# Editing a minibinder against a DUF3224 protein

The target is a DUF3224 domain-containing protein from Candidatus Ornithospirochaeta, or possibly one domain of it: MINSHVRADITTFYGDFPAGFDFTISDDGKIEGVYSFIGYEGSFYGSMTGEETFSVGGVVDSYVGSIEFSISGSYDGKIITGEGITANKGHFTVRGVPVGEL

The starting design is a helical minibinder of 91 residues: SEEERAAAVAEARGEMPAIIAARGEELAEPVEKNRKNGRLVRRLRRKYRRLVRLHRRAVREETVPPETIEEMRRLVREVAALIERIEERLQ

Computed backbone of the complex, before any changes:
């Protein structure tokens, strides 16, 4: 079981926004965590898809609606990178680094 | 390119403008009575209300003019920046 905290930049059509991801990776490769993004917080989950690759998804819930997202990417030992999409076909990229205790 | 224009229209019609505006509205409501932040809150409200209006038009209308998309990009950035600035002052 691995615990991690990631500080990331989300690059979108509208610009770059800071995001955070706090999560655990179980021995079987399942990922569960909490994200933060522009004041929204919520759960995300997924799995490792290879030795250094992953796929996760979640939902940003607001009182005006929800946006589903998914992120697939990799960790090269220094930087976490990923590509994401939203249910309405919005595209974004993620670049982050682990911080704090692992 | 046509692909870039179609992607921009899809983004303008998507949910990102709405959730950013909603976050702005949620923040503005409890802070609007704070005299220290009154000017920032009024500015935030004006910006997210404009953003909501443009987003509704983008979803409703057959075409989305490029200048509307550019204004929405600017408004999303401005609303996000005001949210961050106001949150820092509440700390």
């Amino acid at each position: 079981m691995i615990n991690s905290h990631v500080r990331a930049d989300i690059t979108t059509f509208y610009g770059d926004f800071p995001a955070g991801f706090d999560f655990t990776i179980s021995d079987d490769g399942k990922i569960e965590g909490v994200y933060s993004f522009i004041g929204y917080e919520g759960s995300f989950y997924g799995s490792m898809t290879g030795e250094e690759t992953f796929s996760v998804g979640g939902v940003v819930d607001s009182y005006v609606g929800s946006i589903e997202f998914s992120i697939s990417g990799s960790y090269d030992g220094k930087i976490i990178t990923g590509e994401g999409i939203t249910a309405n076909k919005g595209h974004f990229t993620v670049r982050g680094v682990p911080v704090g205790e692992l | 390119s046509e692909e870039e224009r179609a992607a921009a229209v899809a983004e303008a019609r998507g949910e990102m403008p709405a959730i950013i505006a909603a976050r702005g509205e949620e923040l503005a409501e409890p802070v609007e009575k704070n005299r220290k932040n009154g000017r920032l809150v009024r500015r935030l409200r004006r910006k997210y209300r404009r953003l909501v209006r443009l987003h509704r038009r983008a979803v409703r209308e057959e075409t989305v003019p490029p200048e509307t998309i550019e204004e929405m990009r600017r408004l999303v950035r401005e609303v996000a920046a005001l949210i961050e600035r106001i949150e820092e002052r509440l700390q």

The site combines strands and loops rich in aromatic side chains. Binder helices 1 and 4 meet the target loop carrying Phe13 and Tyr14. Helix 2 lies across the target's strand residues Phe37, Tyr40 and Ile67 and reaches its Tyr63 loop.

Every structure and outcome here reflects a prediction model's view of the interface, not a lab measurement. Each step edits the template, meaning the best binder design so far.

## 1. What does A22D + R23V + M72T do?

Computed binding drops sharply. In the template's helix 2, Ala22 rests against target Tyr63 and Val64, and Arg23 against target Gly39 and Tyr40, while Met72 in helix 4 only grazes the site. The variant cannot be placed reliably. A charge in a nonpolar spot or the loss of arginine's reach could be responsible.

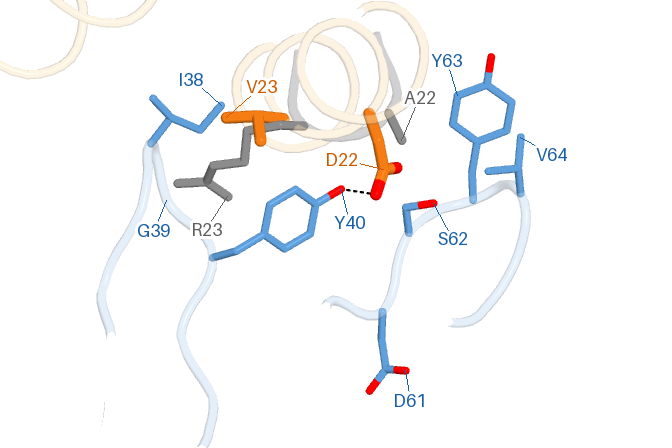
A22D and R23V near target Gly39, Tyr40, Tyr63 and Val64, with old side chains gray, new ones orange and target residues blue. The close-ups each come from a single predicted structure, whose polar contacts are dashed; the text counts only contacts that most of the models share.

## 2. How does E15Q + I20V + R73N fare?

It is predicted to bind worse. The two helix 2 edits keep their target partners, Ile67 and Ile38. In helix 4, however, Asn73 lacks arginine's hydrogen bond to the target Phe13 backbone, and both it and binder Ile69 stop packing against that residue. A looser hold on this loop is a plausible cause.

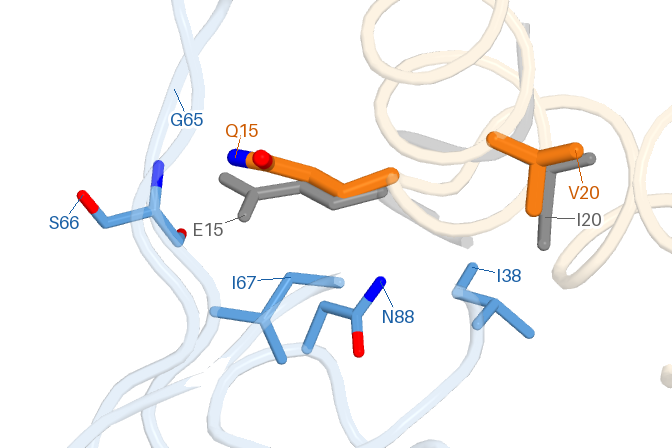
E15Q and I20V beside target Ile38 and Ile67.

## 3. Does E11N + E25R + E87I make a difference?

Computed binding is about level, so the template stays. Asn11 in helix 1 gives up a hydrogen bond to the target His91 backbone, while Arg25 in helix 2 keeps the bond to target Tyr63 and adds packing. These effects may cancel. Binder position 87, in helix 4, remains peripheral.

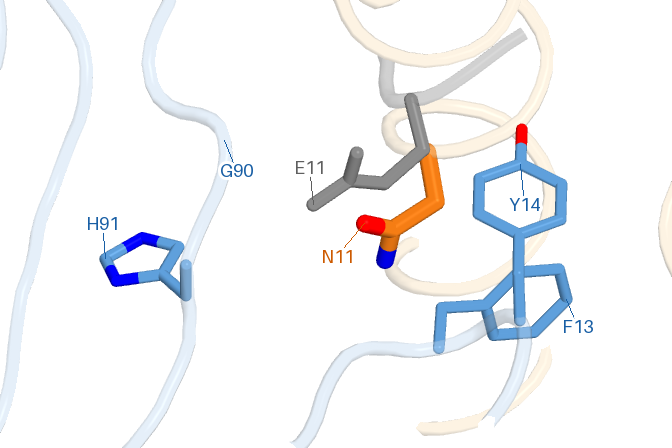
E11N with target Phe13, Tyr14 and His91.

## 4. What about E11R + E25A?

This pair is expected to hurt badly, and no dependable bound structure emerges. It removes the binder glutamates that hydrogen-bond to target His91 and Tyr63. Both were replaceable in step 3, so the trouble may be arginine's bulk and charge, or alanine's inability to keep the Tyr63 bond.

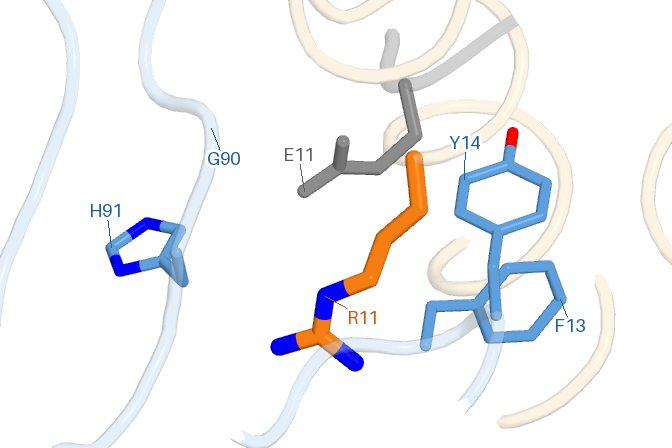
E11R among target Phe13, Tyr14, Gly90 and His91.

## 5. What happens with G14S + M16W?

Computed binding goes up, and both edits enter the template. In helix 2, Met16 touches target Tyr14 and Phe37. Trp16 keeps those partners, extends to target Thr12, Gly90 and Phe92, and hydrogen-bonds to the His91 backbone. Its broad ring and NH donor seem well suited to an aromatic patch with an available backbone group.

Nearby, binder Glu11 gains a bond to the target His91 side chain, and binder Glu15 gains one to the target Ala87 backbone. Ser14, in the loop before helix 2, only brushes the target, though its share cannot be separated out.

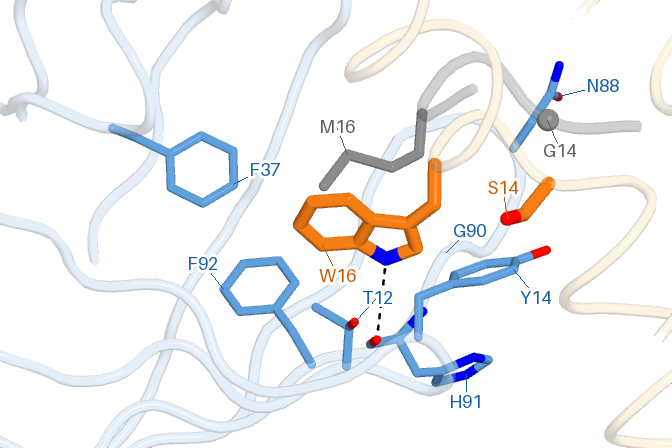
M16W and G14S with target Thr12, Tyr14, Phe37, His91 and Phe92.

## 6. Where does E11D + S14A lead?

The variant is predicted to bind far worse. Binder Asp11 keeps its charge but is one carbon shorter, and both hydrogen bonds to target His91 disappear. Binder Ala14 stays marginal, and its neighbor Glu15 no longer packs against target Ala87. Charge alone may be no substitute for reach.

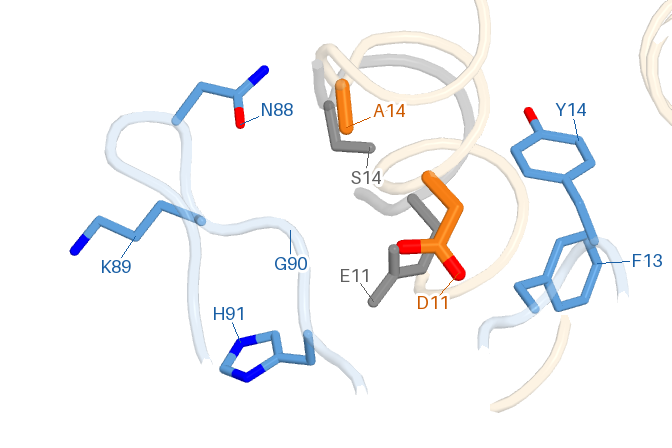
E11D and S14A near target Phe13, Asn88 and His91.

## 7. What is the effect of E15R + W16F + R77A?

Predicted binding hardly moves, and the template is kept. Binder Phe16 loses the bond to target His91 but finds target Phe17 and Ile67. Binder Arg15 trades bonds along target Thr86 to Asn88 for one to the Ser66 backbone. The new contacts may offset the losses, while position 77 in helix 4 has little contact either way.

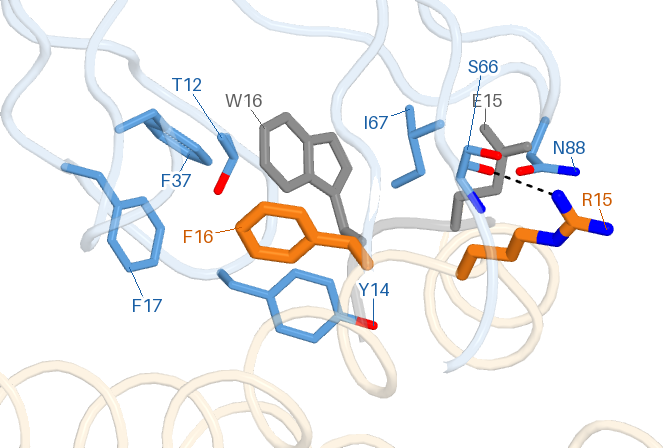
W16F and E15R with target Tyr14, Phe17, Phe37, Ser66 and Ile67.

## 8. How does E11S + I69R + E87D compare?

Computed binding goes down. Binder Ser11 makes neither bond to target His91. In helix 4, Arg69 leaves target Phe13, Arg73 loses its bond to that residue's backbone, and Asp87 has no lasting contact. Binder Ala12 and Trp16 pick up contacts, but apparently too little to compensate.

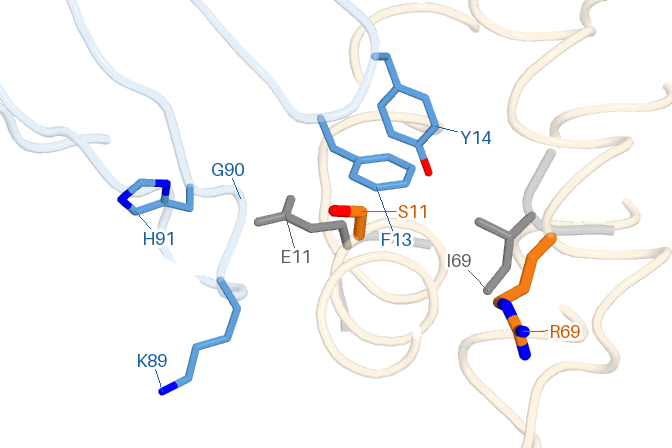
E11S and I69R around target Phe13, Tyr14 and His91.

## 9. What comes of S14G + W16F + P30E?

These edits are expected to hurt. Binder Phe16 still sits among aromatic rings but lets go of target Gly90, His91 and Phe92, and the bonds that binder Glu11 and Glu15 gained in step 5 vanish. Binder Gly14 and Glu30 make no stable contact. The smaller ring may be costly here without the accompanying edits of step 7.

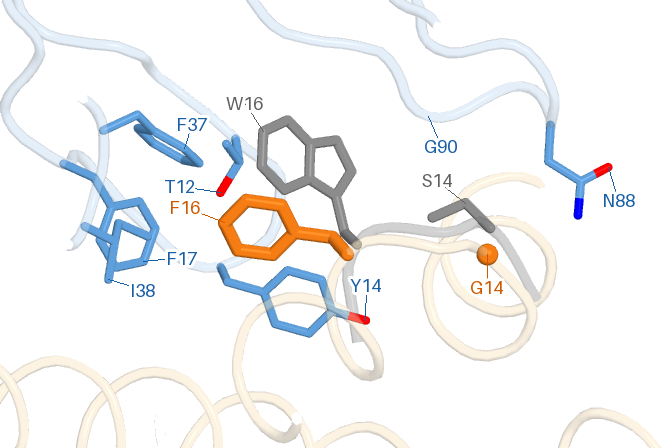
W16F and S14G beside target Thr12, Tyr14, Phe17 and Phe37.

## 10. What does E15D + V52E + E62G change?

It is predicted to bind better, and all three edits join the template. At the start of helix 2, Asp15 keeps glutamate's hydrogen bonds to target Thr86 and the Ala87 and Asn88 backbones, and adds one to the Asn88 side chain. Its packing shifts from Ala87 to Thr86.

The shorter acid probably fits this polar loop more closely. Binder positions 52 (helix 3) and 62 (a loop) lie off the interface, although indirect effects remain possible.

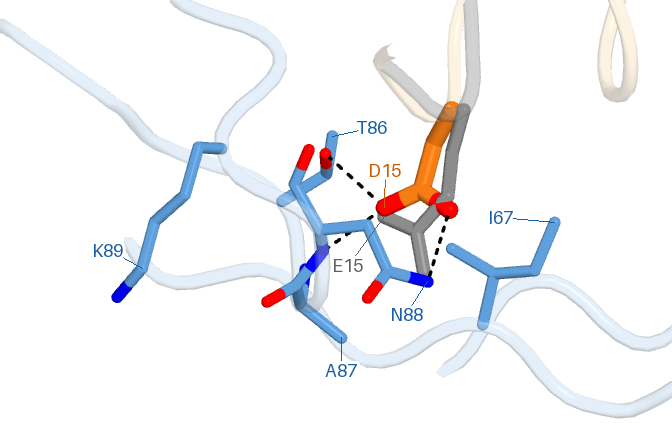
E15D with target Ile67, Thr86, Ala87 and Asn88.

## 11. How does R23G + E26H + R77E turn out?

Computed binding falls. In helix 2, Arg23 lies along target Ile38, Gly39 and Tyr40 and bonds to the Ile38 backbone, which glycine has no side chain to reproduce. Binder position 26 switches from target Tyr63 to Tyr40, and position 77 loses its bond to the target Tyr14 backbone. Fresh packing elsewhere on helix 2 suggests a shift that fails to cover these losses.

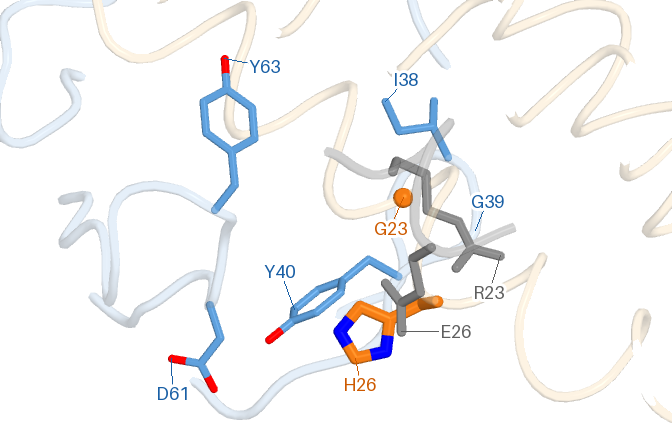
R23G and E26H near target Ile38, Gly39, Tyr40 and Tyr63.

## 12. What follows from W16V + R23H?

Predicted binding is far worse, with no trustworthy placement on the target. Valine is much too small to span target Tyr14, Phe37 and Phe92 as tryptophan does, and histidine lacks arginine's length. Two helix 2 anchors are probably weakened at once.

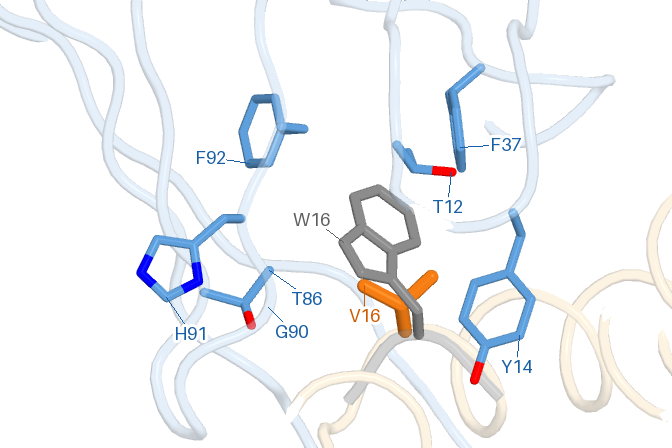
W16V among target Thr12, Tyr14, Phe37 and Phe92.

## 13. Does P30K + N34E matter?

Yes, the pair is expected to hurt. Binder position 30 in helix 2 and position 34 in the following loop have no persistent target contact before or after, so the contacts do not explain this result.

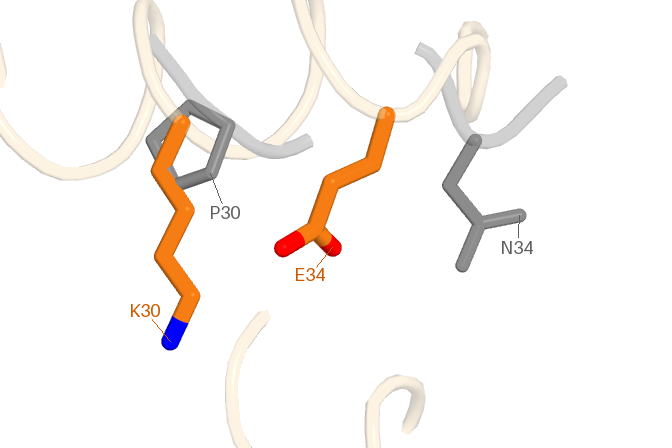
P30K and N34E, with no target residue close enough to draw.

## 14. What does W16D + I20L + R73E bring?

Computed binding falls steeply, and the bound arrangement is uncertain. Binder Asp16 would put a small charged group into the aromatic patch. Binder Glu73 reverses the charge of a side chain that donates a bond to the target Phe13 backbone, and I20L reshapes one resting on target Phe17. Any of these could contribute.

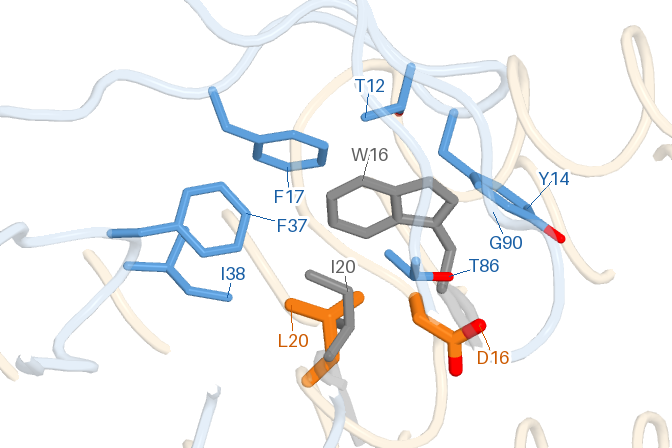
W16D and I20L, drawn on the template's pose with target Tyr14, Phe17 and Phe37.

## 15. How does E11D + I19A do?

It is predicted to bind much worse. As in step 6, binder Asp11 misses both bonds to target His91. Ala19 in helix 2 keeps its backbone bond to target Tyr40 but loses isoleucine's packing on Tyr40 and Ile67. Binder Asp15 also sheds bonds to target Ala87 and Asn88. Gains elsewhere seem unable to make up the difference.

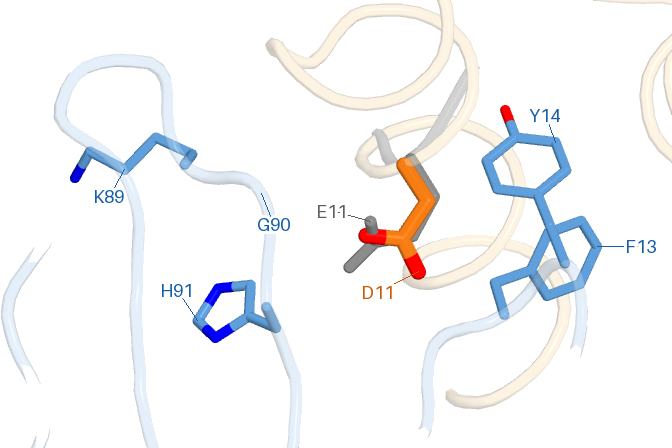
E11D beside target Phe13, Tyr14 and His91.

## 16. What results from A12I + S14H + E25R?

Computed binding goes down a long way, even though the edited residues add contacts. Ile12 in helix 1 meets target Phe13 and Tyr14, binder His14 bonds to the target Lys89 backbone, and binder Arg25 stays on target Tyr63. Meanwhile, binder Glu11 and Asp15 lose their bonds to the target His91 and Ala87 backbones, respectively. The added bulk may push them out of position.

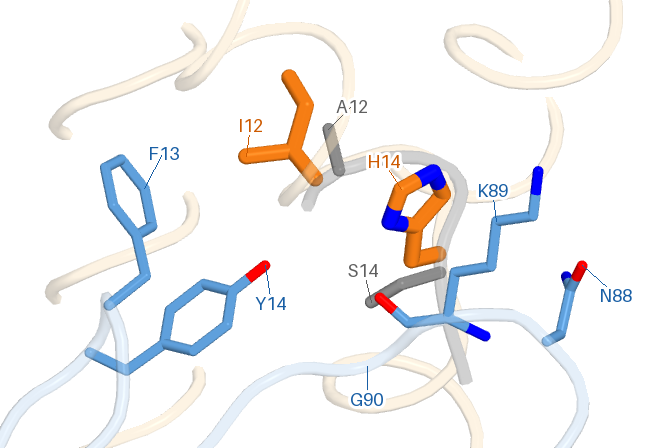
S14H and A12I with target Phe13, Tyr14 and Lys89.

## 17. What happens with A8V + E25K + M72R?

The combination is expected to hurt greatly, and it yields no reliable complex. In the template, Ala8 in helix 1 sits against target Phe13, where valine may crowd. The other edits place positive charge near target Tyr63 and Tyr14, but the cause remains unresolved.

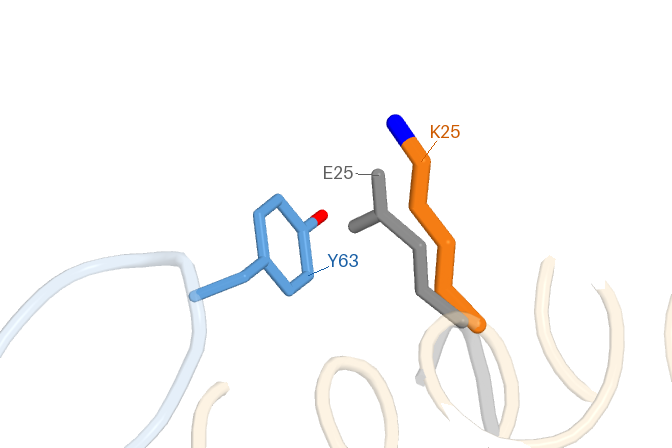
E25K next to target Tyr63.

## What this target wants from a binder

The best design carries G14S + E15D + M16W + V52E + E62G, from steps 5 and 10. It has a confidently modelled interface and is predicted to bind far better than the start.

Its sequence is: SEEERAAAVAEARSDWPAIIAARGEELAEPVEKNRKNGRLVRRLRRKYRRLERLHRRAVREGTVPPETIEEMRRLVREVAALIERIEERLQ

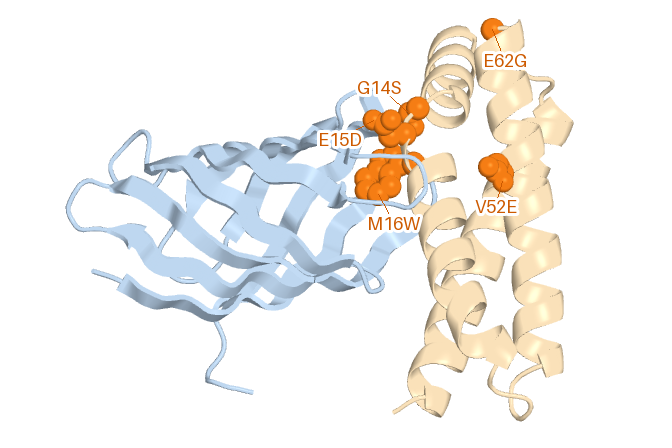
The whole final complex, with the target pale blue, the binder pale orange and side chains that differ from the start as orange spheres.

The predictions favor a large aromatic residue flanked by acids of the appropriate length. Binder Trp16 covers target Thr12, Tyr14, Phe37 and Phe92, and phenylalanine holds level there in only one combination. A short Asp15 on the binder suits target Thr86 to Asn88, while a longer Glu11 reaches target His91.

Around this center, they favor keeping the binder's nonpolar Ile19 on target Tyr40 and Ile67, and its Ala8 and Ile69 on target Phe13. Binder Arg23 and Arg73 supply long side chains that both pack and bond to the target backbone.

Designs are predicted to fare worse with a small or charged residue at binder position 16, aspartate at 11, shortened side chains at 19, 23 or 73, or extra bulk at 8, 12 and 14. Because every step combines edits, these preferences for single positions remain inferences.